Scientist: The target is an adenine-specific DNA methyltransferase from Pseudomonadota, possibly just one domain of it: MGNNKAKLNAFHHRLAQLTFFDPACGCGNFLVIAYRELRQLELAILEKVHKKAQLLEIDTLIKLDVNQCYGIELEEFPAQIAQVALWLTDHQMNQQVSAMFGVYFVRIPLKTSATIVHANALQIDWRNVCPHASFIMAIRLLLAKIFAIYNKMQI

The starting design is a 70-residue minibinder: DSKAEKIYKKMQKLVKEDFANKEEKEAKLDSLADQLDKLYDEAKSEKEKKAIQRVELKAHLLLKDYALNN

Backbone model:
Amino acid sequence: MGNNKAKLNAFHHRLAQLTFFDPACGCGNFLVIAYRELRQLELAILEKVHKKAQLLEIDTLIKLDVNQCYGIELEEFPAQIAQVALWLTDHQMNQQVSAMFGVYFVRIPLKTSATIVHANALQIDWRNVCPHASFIMAIRLLLAKIFAIYNKMQI
Amino acid sequence: DSKAEKIYKKMQKLVKEDFANKEEKEAKLDSLADQLDKLYDEAKSEKEKKAIQRVELKAHLLLKDYALNN
Repeated sequence: MGNNKAKLNAFHHRLAQLTFFDPACGCGNFLVIAYRELRQLELAILEKVHKKAQLLEIDTLIKLDVNQCYGIELEEFPAQIAQVALWLTDHQMNQQVSAMFGVYFVRIPLKTSATIVHANALQIDWRNVCPHASFIMAIRLLLAKIFAIYNKMQI
Repeated sequence: DSKAEKIYKKMQKLVKEDFANKEEKEAKLDSLADQLDKLYDEAKSEKEKKAIQRVELKAHLLLKDYALNN
């Protein structure tokens, strides 16, 4: 009982340490999918730990943020779309958090954002864009690994 | 072929192989990706780093395509 809750909290903390990097991100479709899936997993963890109780300090419990997302895109307009798409995804997830826990939770745009660099990925050092990611692992493969770990914790 | 290209060719073969355990296949792909990242980190010149990063981009696109179809 307490062991499962502690494992979920430790796993949640590890998720917040992940970075997601797409050196050819386009309009951000993969980054959006990864962020949405991870925020939905965060929500599921919070639901299991707190049982949908109304939480007055939800901002201390939400750990995942768009600032975990990094991208490089050659074309200016798609790069701008990627940034907006990630912000919209964050807003949508914050609405779901608010609905689930009976609170009002929003983020301030200027405080945090994804890092989307308008550049040629072959002409910049990726380590200057995203210091902690595996630069080759596709976001979907990383997600599959994450969900496999989570699923083992539920059995 | 460079060390990086040999690793990429192993990745190309691996994505096409049938595995009963999908998790095992993805762990092997992850290990190969880590080997490419290590080659970049160990490179001694900017020319070597750029050459390895070109292979890393190809590997990323290969894995992205794999992820979309699996």

Where do they meet?

Colleague: The binder's third helix lies against target Asp22, Pro23, Phe30 and the stretch from Ala121 to Trp126. Its second helix faces target Arg127 and a largely hydrophobic run from Phe135 to Leu141. Every structure and binding outcome here comes from computational prediction, not measurement.

Scientist: What happens if the binder takes leucine 57 to serine with lysine 64 to leucine?

Colleague: That mutant is a far poorer predicted binder, with no reliable placement on the target. Leu57 sits against target Pro23, Leu122 and Trp126, while Lys64 forms a salt bridge with target Asp22 and a hydrogen bond to the Ala24 backbone. Either loss could be responsible.

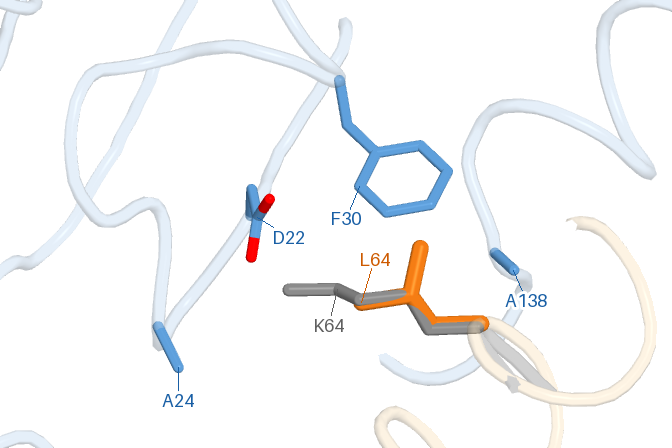
Lysine 64 to leucine, overlaid on the earlier pose near target Asp22, Ala24 and Phe30, with the old side chain gray, the new orange and target residues blue. The close-ups each come from a single predicted structure, whose polar contacts are dashed; the text goes by what most predictions agree on, which may be fewer bonds.

Scientist: And alanine 67 to tryptophan?

Colleague: Predicted binding is about the same, so alanine stays. The large ring keeps the contact with target Arg140 and also reaches target Phe30, without evident benefit.

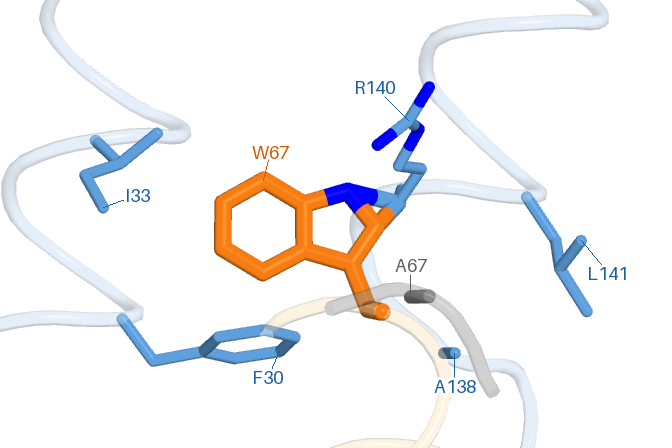
Alanine 67 to tryptophan, near target Phe30 and Arg140.

Scientist: What about tyrosine 40 to phenylalanine with lysine 64 to alanine?

Colleague: The pair gives a far poorer predicted binder, whose position is uncertain. Phenylalanine lacks the hydroxyl that bonds to target Asp125, and alanine cannot pair with target Asp22. Both mutants lacking Lys64 fare badly, which suggests it matters, though neither isolates it.

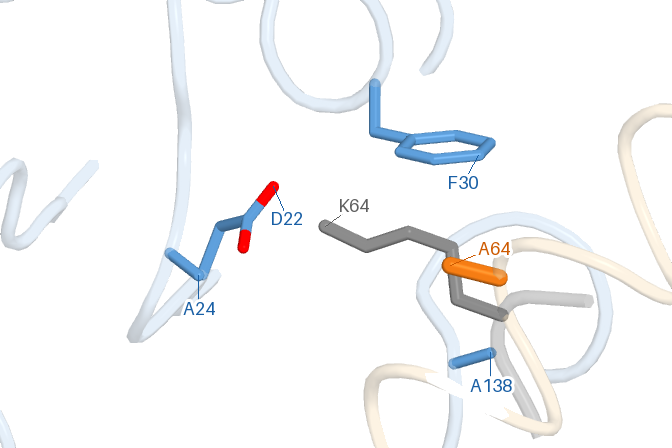
Lysine 64 to alanine, near target Asp22, Ala24 and Phe30.

Scientist: How does leucine 36 to serine fare?

Colleague: It is a comparable predicted binder and is not kept. Serine only grazes target Ile136, where leucine rested, and binder Asp37 and Glu56 lose their salt bridges to target Arg127. Those contacts seem dispensable here.

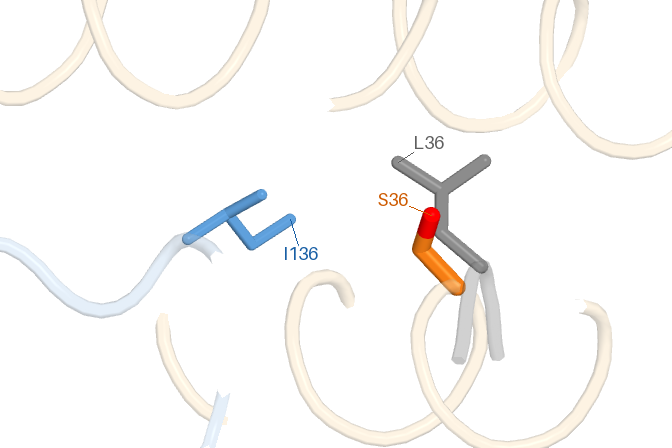
Leucine 36 to serine, beside target Ile136.

Scientist: Suppose we combine alanine 33 to valine and glutamine 53 to phenylalanine.

Colleague: The result is a much poorer predicted binder that cannot be placed with confidence. Gln53 hydrogen-bonds to the backbone of target Ala121, Ile124 and Trp126, which a phenyl ring cannot do. Valine also adds bulk where Ala33 meets target Ile136, so the blame may be shared.

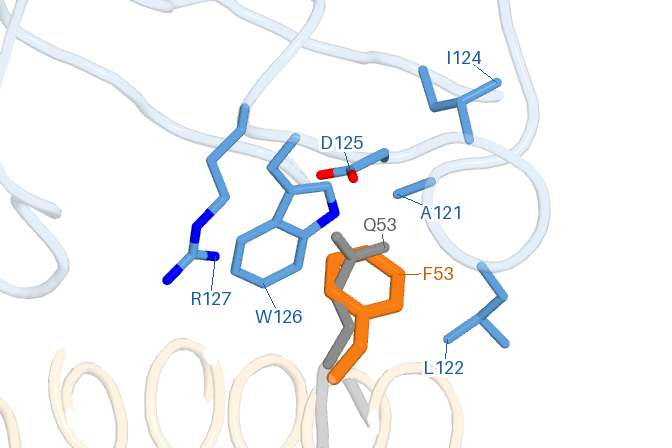
Glutamine 53 to phenylalanine, near target Ala121, Ile124 and Trp126.

Scientist: And tyrosine 66 to leucine?

Colleague: Predicted binding hardly moves, and tyrosine stays. Leucine gives up the ring's contact with target Leu141, apparently at little cost.

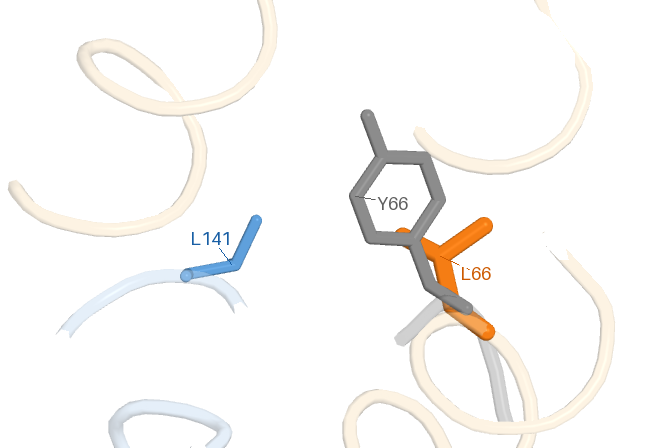
Tyrosine 66 to leucine, beside target Leu141.

Scientist: What does aspartate 30 to valine do?

Colleague: It makes neither a better nor a poorer predicted binder, so it is set aside. The salt bridge to target Lys145 and the contact with target Met137 both vanish, suggesting that neither is essential.

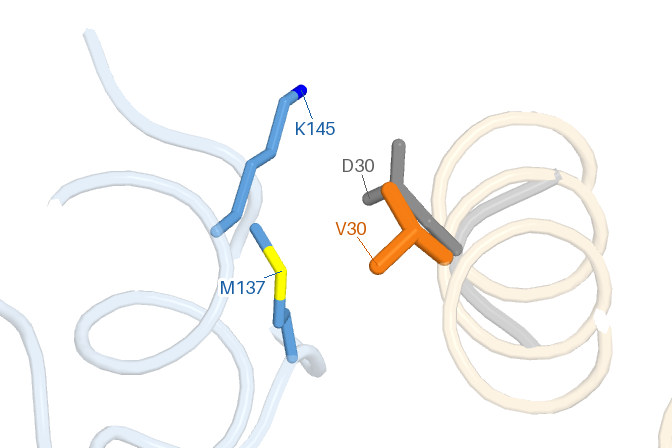
Aspartate 30 to valine, near target Met137 and Lys145.

Scientist: What about glutamine 53 to leucine, alone?

Colleague: That is a poorer predicted binder, leaving the starting design as the running best. Leucine lies against target Leu122 and Trp126 but makes none of glutamine's backbone hydrogen bonds, and the second helix loses contacts with target Asp125, Arg127 and Ile136. This spot probably needs a polar partner for the target's backbone.

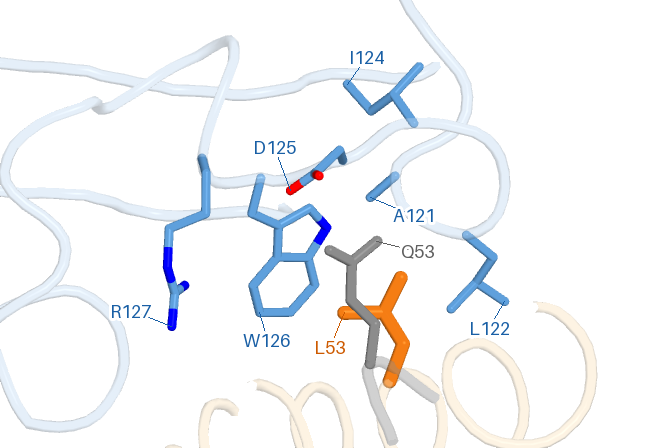
Glutamine 53 to leucine, near target Ala121, Leu122, Ile124 and Trp126.

Scientist: And glutamate 26 to tryptophan?

Colleague: This mutant is a better predicted binder and becomes the running best. Glutamate rested on target Leu141, whereas tryptophan merely brushes target Arg140, so the contacts do not explain the gain.

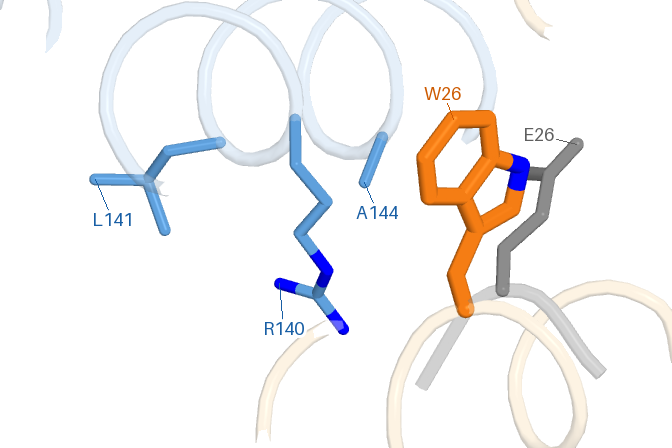
Glutamate 26 to tryptophan, near target Arg140 and Leu141.

Scientist: From there, how about tryptophan 26 to tyrosine with leucine 57 to isoleucine?

Colleague: Together they make a poorer predicted binder, and both are dropped. Tyrosine trades the slight contact with target Arg140 for one with Ala144. Isoleucine keeps leucine's target partners, Pro23, Leu122 and Trp126. Its branching near the backbone may suit the helix less, but the edits cannot be separated.

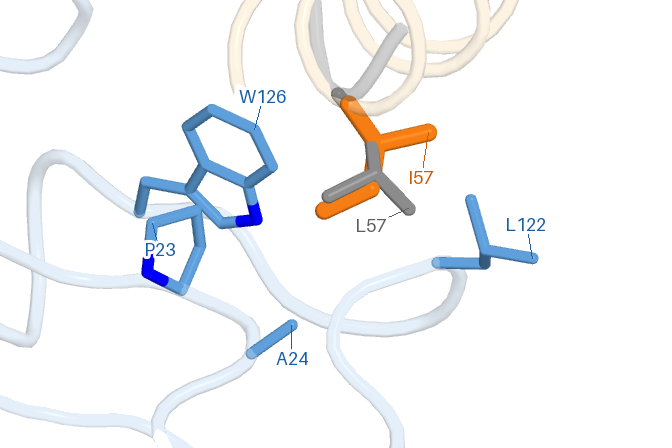
Leucine 57 to isoleucine, near target Pro23, Leu122 and Trp126.

Scientist: What comes of leucine 68 to alanine?

Colleague: A poorer predicted binder, so leucine stays. Leu68 leans on target Phe30, and alanine makes no lasting contact. Covering that aromatic ring probably takes a longer hydrophobic side chain.

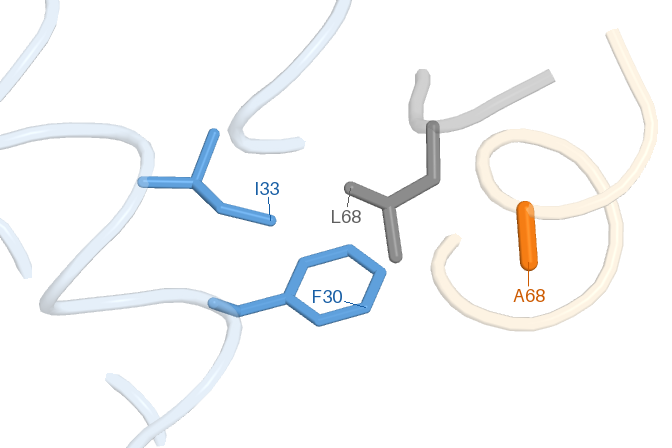
Leucine 68 to alanine, near target Phe30 and Ile33.

Scientist: And alanine 33 to arginine with glutamate 56 to arginine?

Colleague: That yields a better predicted binder, and both edits join Trp26 in the running best. Arg33 keeps the contact with target Ile136 and adds a hydrogen bond to the target's Ser134 backbone. Arg56 stays on target Trp126 but loses glutamate's salt bridge to target Arg127. The binder also shifts, with its Gln53 reaching target Leu122 and its Tyr40 leaving target Asp125 and Arg127. The new seating may help, but neither arginine can be credited alone.

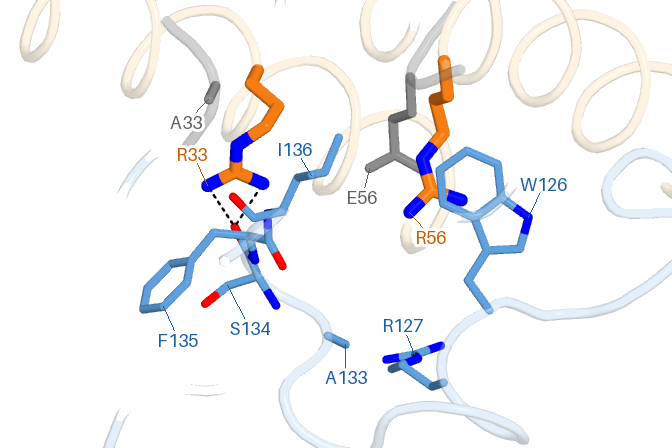
Alanine 33 to arginine and glutamate 56 to arginine, near target Trp126, Arg127, Ser134 and Ile136.

Scientist: How about arginine 33 to asparagine with aspartate 41 to glutamine?

Colleague: Predicted binding stays level, and neither is adopted. Asn33 loses arginine's contacts, and Gln41 touches target Arg127 without aspartate's salt bridge. Binder Asp37 pairs with that arginine instead, which may compensate.

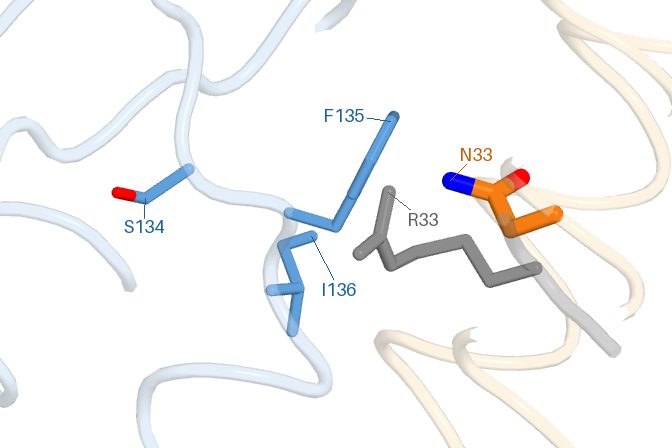
Arginine 33 to asparagine, near target Ser134, Phe135 and Ile136.

Scientist: And glutamate 23 to phenylalanine?

Colleague: It is a similar predicted binder, so glutamate remains. The ring reaches target Ala144 and Ala148, where glutamate had no stable partner, but added contact need not mean improvement.

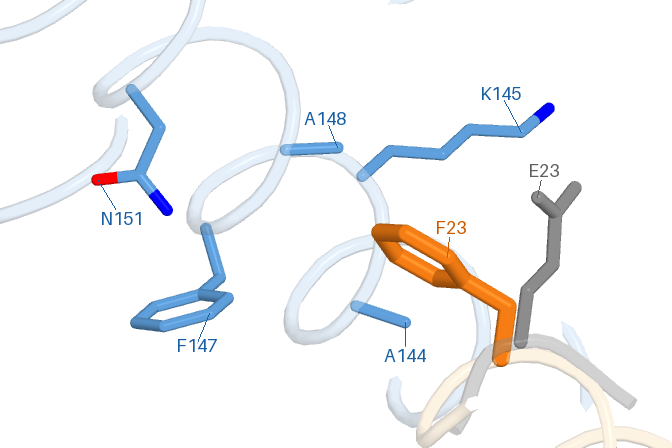
Glutamate 23 to phenylalanine, near target Ala144 and Ala148.

Scientist: What of aspartate 30 to glutamate with aspartate 34 to asparagine?

Colleague: The prediction is essentially unchanged, as is the running best. Neither aspartate holds the target in this pose. Glu30 only skims target Leu141 and Lys145, and Asn34 engages nothing consistently.

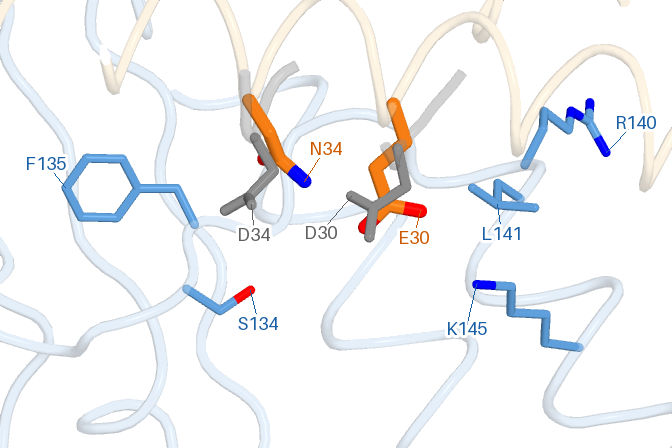
Aspartate 30 to glutamate and aspartate 34 to asparagine, near target Phe135, Leu141 and Lys145.

Scientist: And tryptophan 26 to aspartate?

Colleague: A better predicted binder results, and it becomes the running best. Tryptophan by now has no persistent contact, while aspartate sits against target Met137 and Leu141 and forms a salt bridge with target Arg140. Binder Glu23 and Leu29 also settle onto that target helix. Glutamate had the same charge here without that bridge, so the shorter side chain or the shifted pose probably matters too.

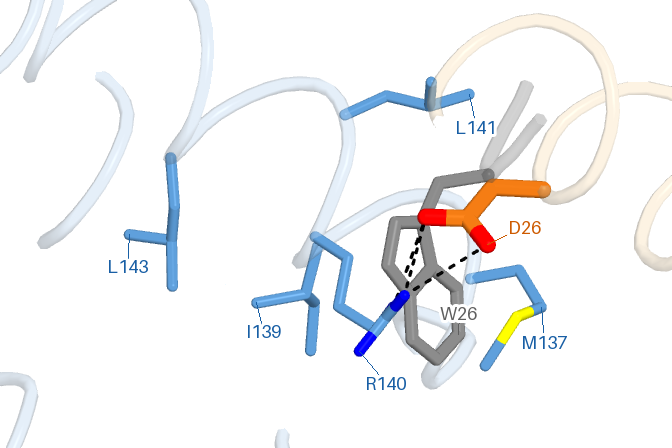
Tryptophan 26 to aspartate, near target Met137, Arg140 and Leu141.

Scientist: What does aspartate 26 to lysine do?

Colleague: It makes a far poorer predicted binder, so aspartate stays. Lysine loses the salt bridge and the packing, scarcely meeting target Arg140, whose like charge plausibly repels it. Binder Leu29 also parts from target Met137, and binder Leu57 from target Pro23.

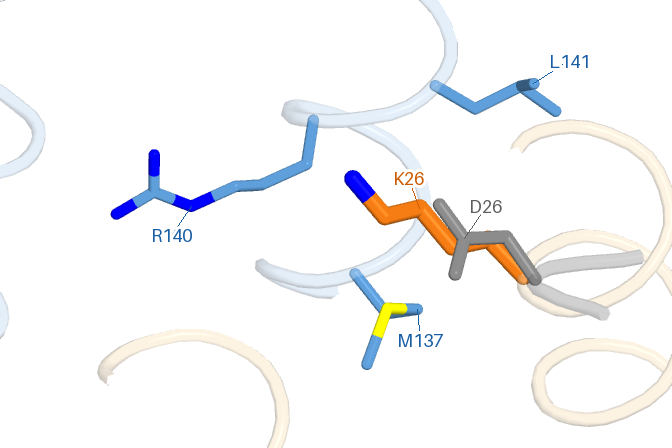
Aspartate 26 to lysine, near target Met137, Arg140 and Leu141.

Scientist: And leucine 29 to phenylalanine with aspartate 37 to serine?

Colleague: This mutant is a much poorer predicted binder and is discarded. Leucine nestles against target Met137, which phenylalanine hardly meets, and serine loses aspartate's faint contact with target Phe135. The ring may fit badly, but neither edit is tested alone.

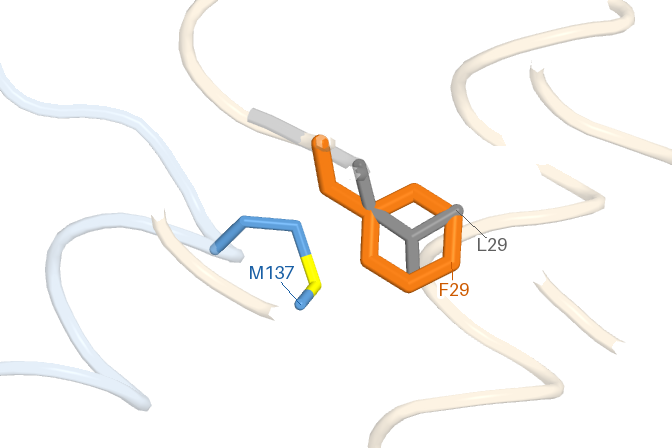
Leucine 29 to phenylalanine, beside target Met137.

Scientist: Which design is best overall?

Colleague: The one carrying glutamate 26 to aspartate, alanine 33 to arginine and glutamate 56 to arginine. It is a far better predicted binder than the start, with a confidently modelled interface: DSKAEKIYKKMQKLVKEDFANKEEKDAKLDSLRDQLDKLYDEAKSEKEKKAIQRVRLKAHLLLKDYALNN

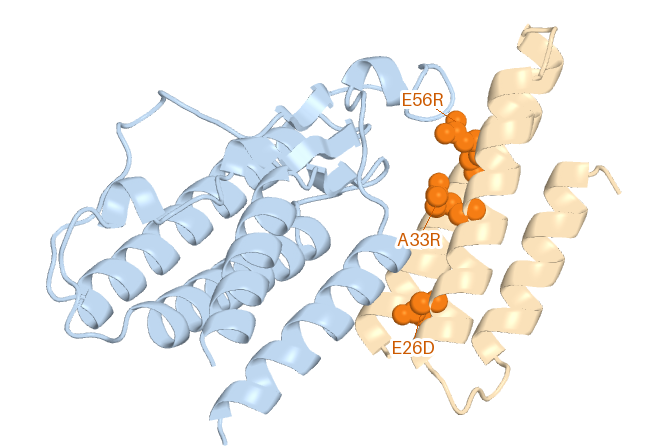
The final complex, with the target pale blue, the binder pale orange and side chains that differ from the start as orange spheres.

Scientist: So what does this target want from a binder?

Colleague: On the third helix, the predictions favor glutamine at 53 to hydrogen-bond with the backbone of target Ala121 and Ile124, and leucine at 68 to cover target Phe30. They also support keeping Leu57 among target Pro23, Leu122 and Trp126, and a positive Lys64 beside target Asp22, though that evidence comes from paired edits. Binder His60 also bonds to Asp22 but is untested.

On the second helix, they favor a short acidic side chain at 26 facing target Arg140 and, less certainly, leucine at 29 against target Met137. Arginines at 33 and 56 are favored as a pair. Larger rings at 23 or 67 bring no predicted gain. The changes to avoid are lysine at 26, a hydrophobic replacement at 53, trimming 68 to alanine and, probably, giving up Leu57 or Lys64.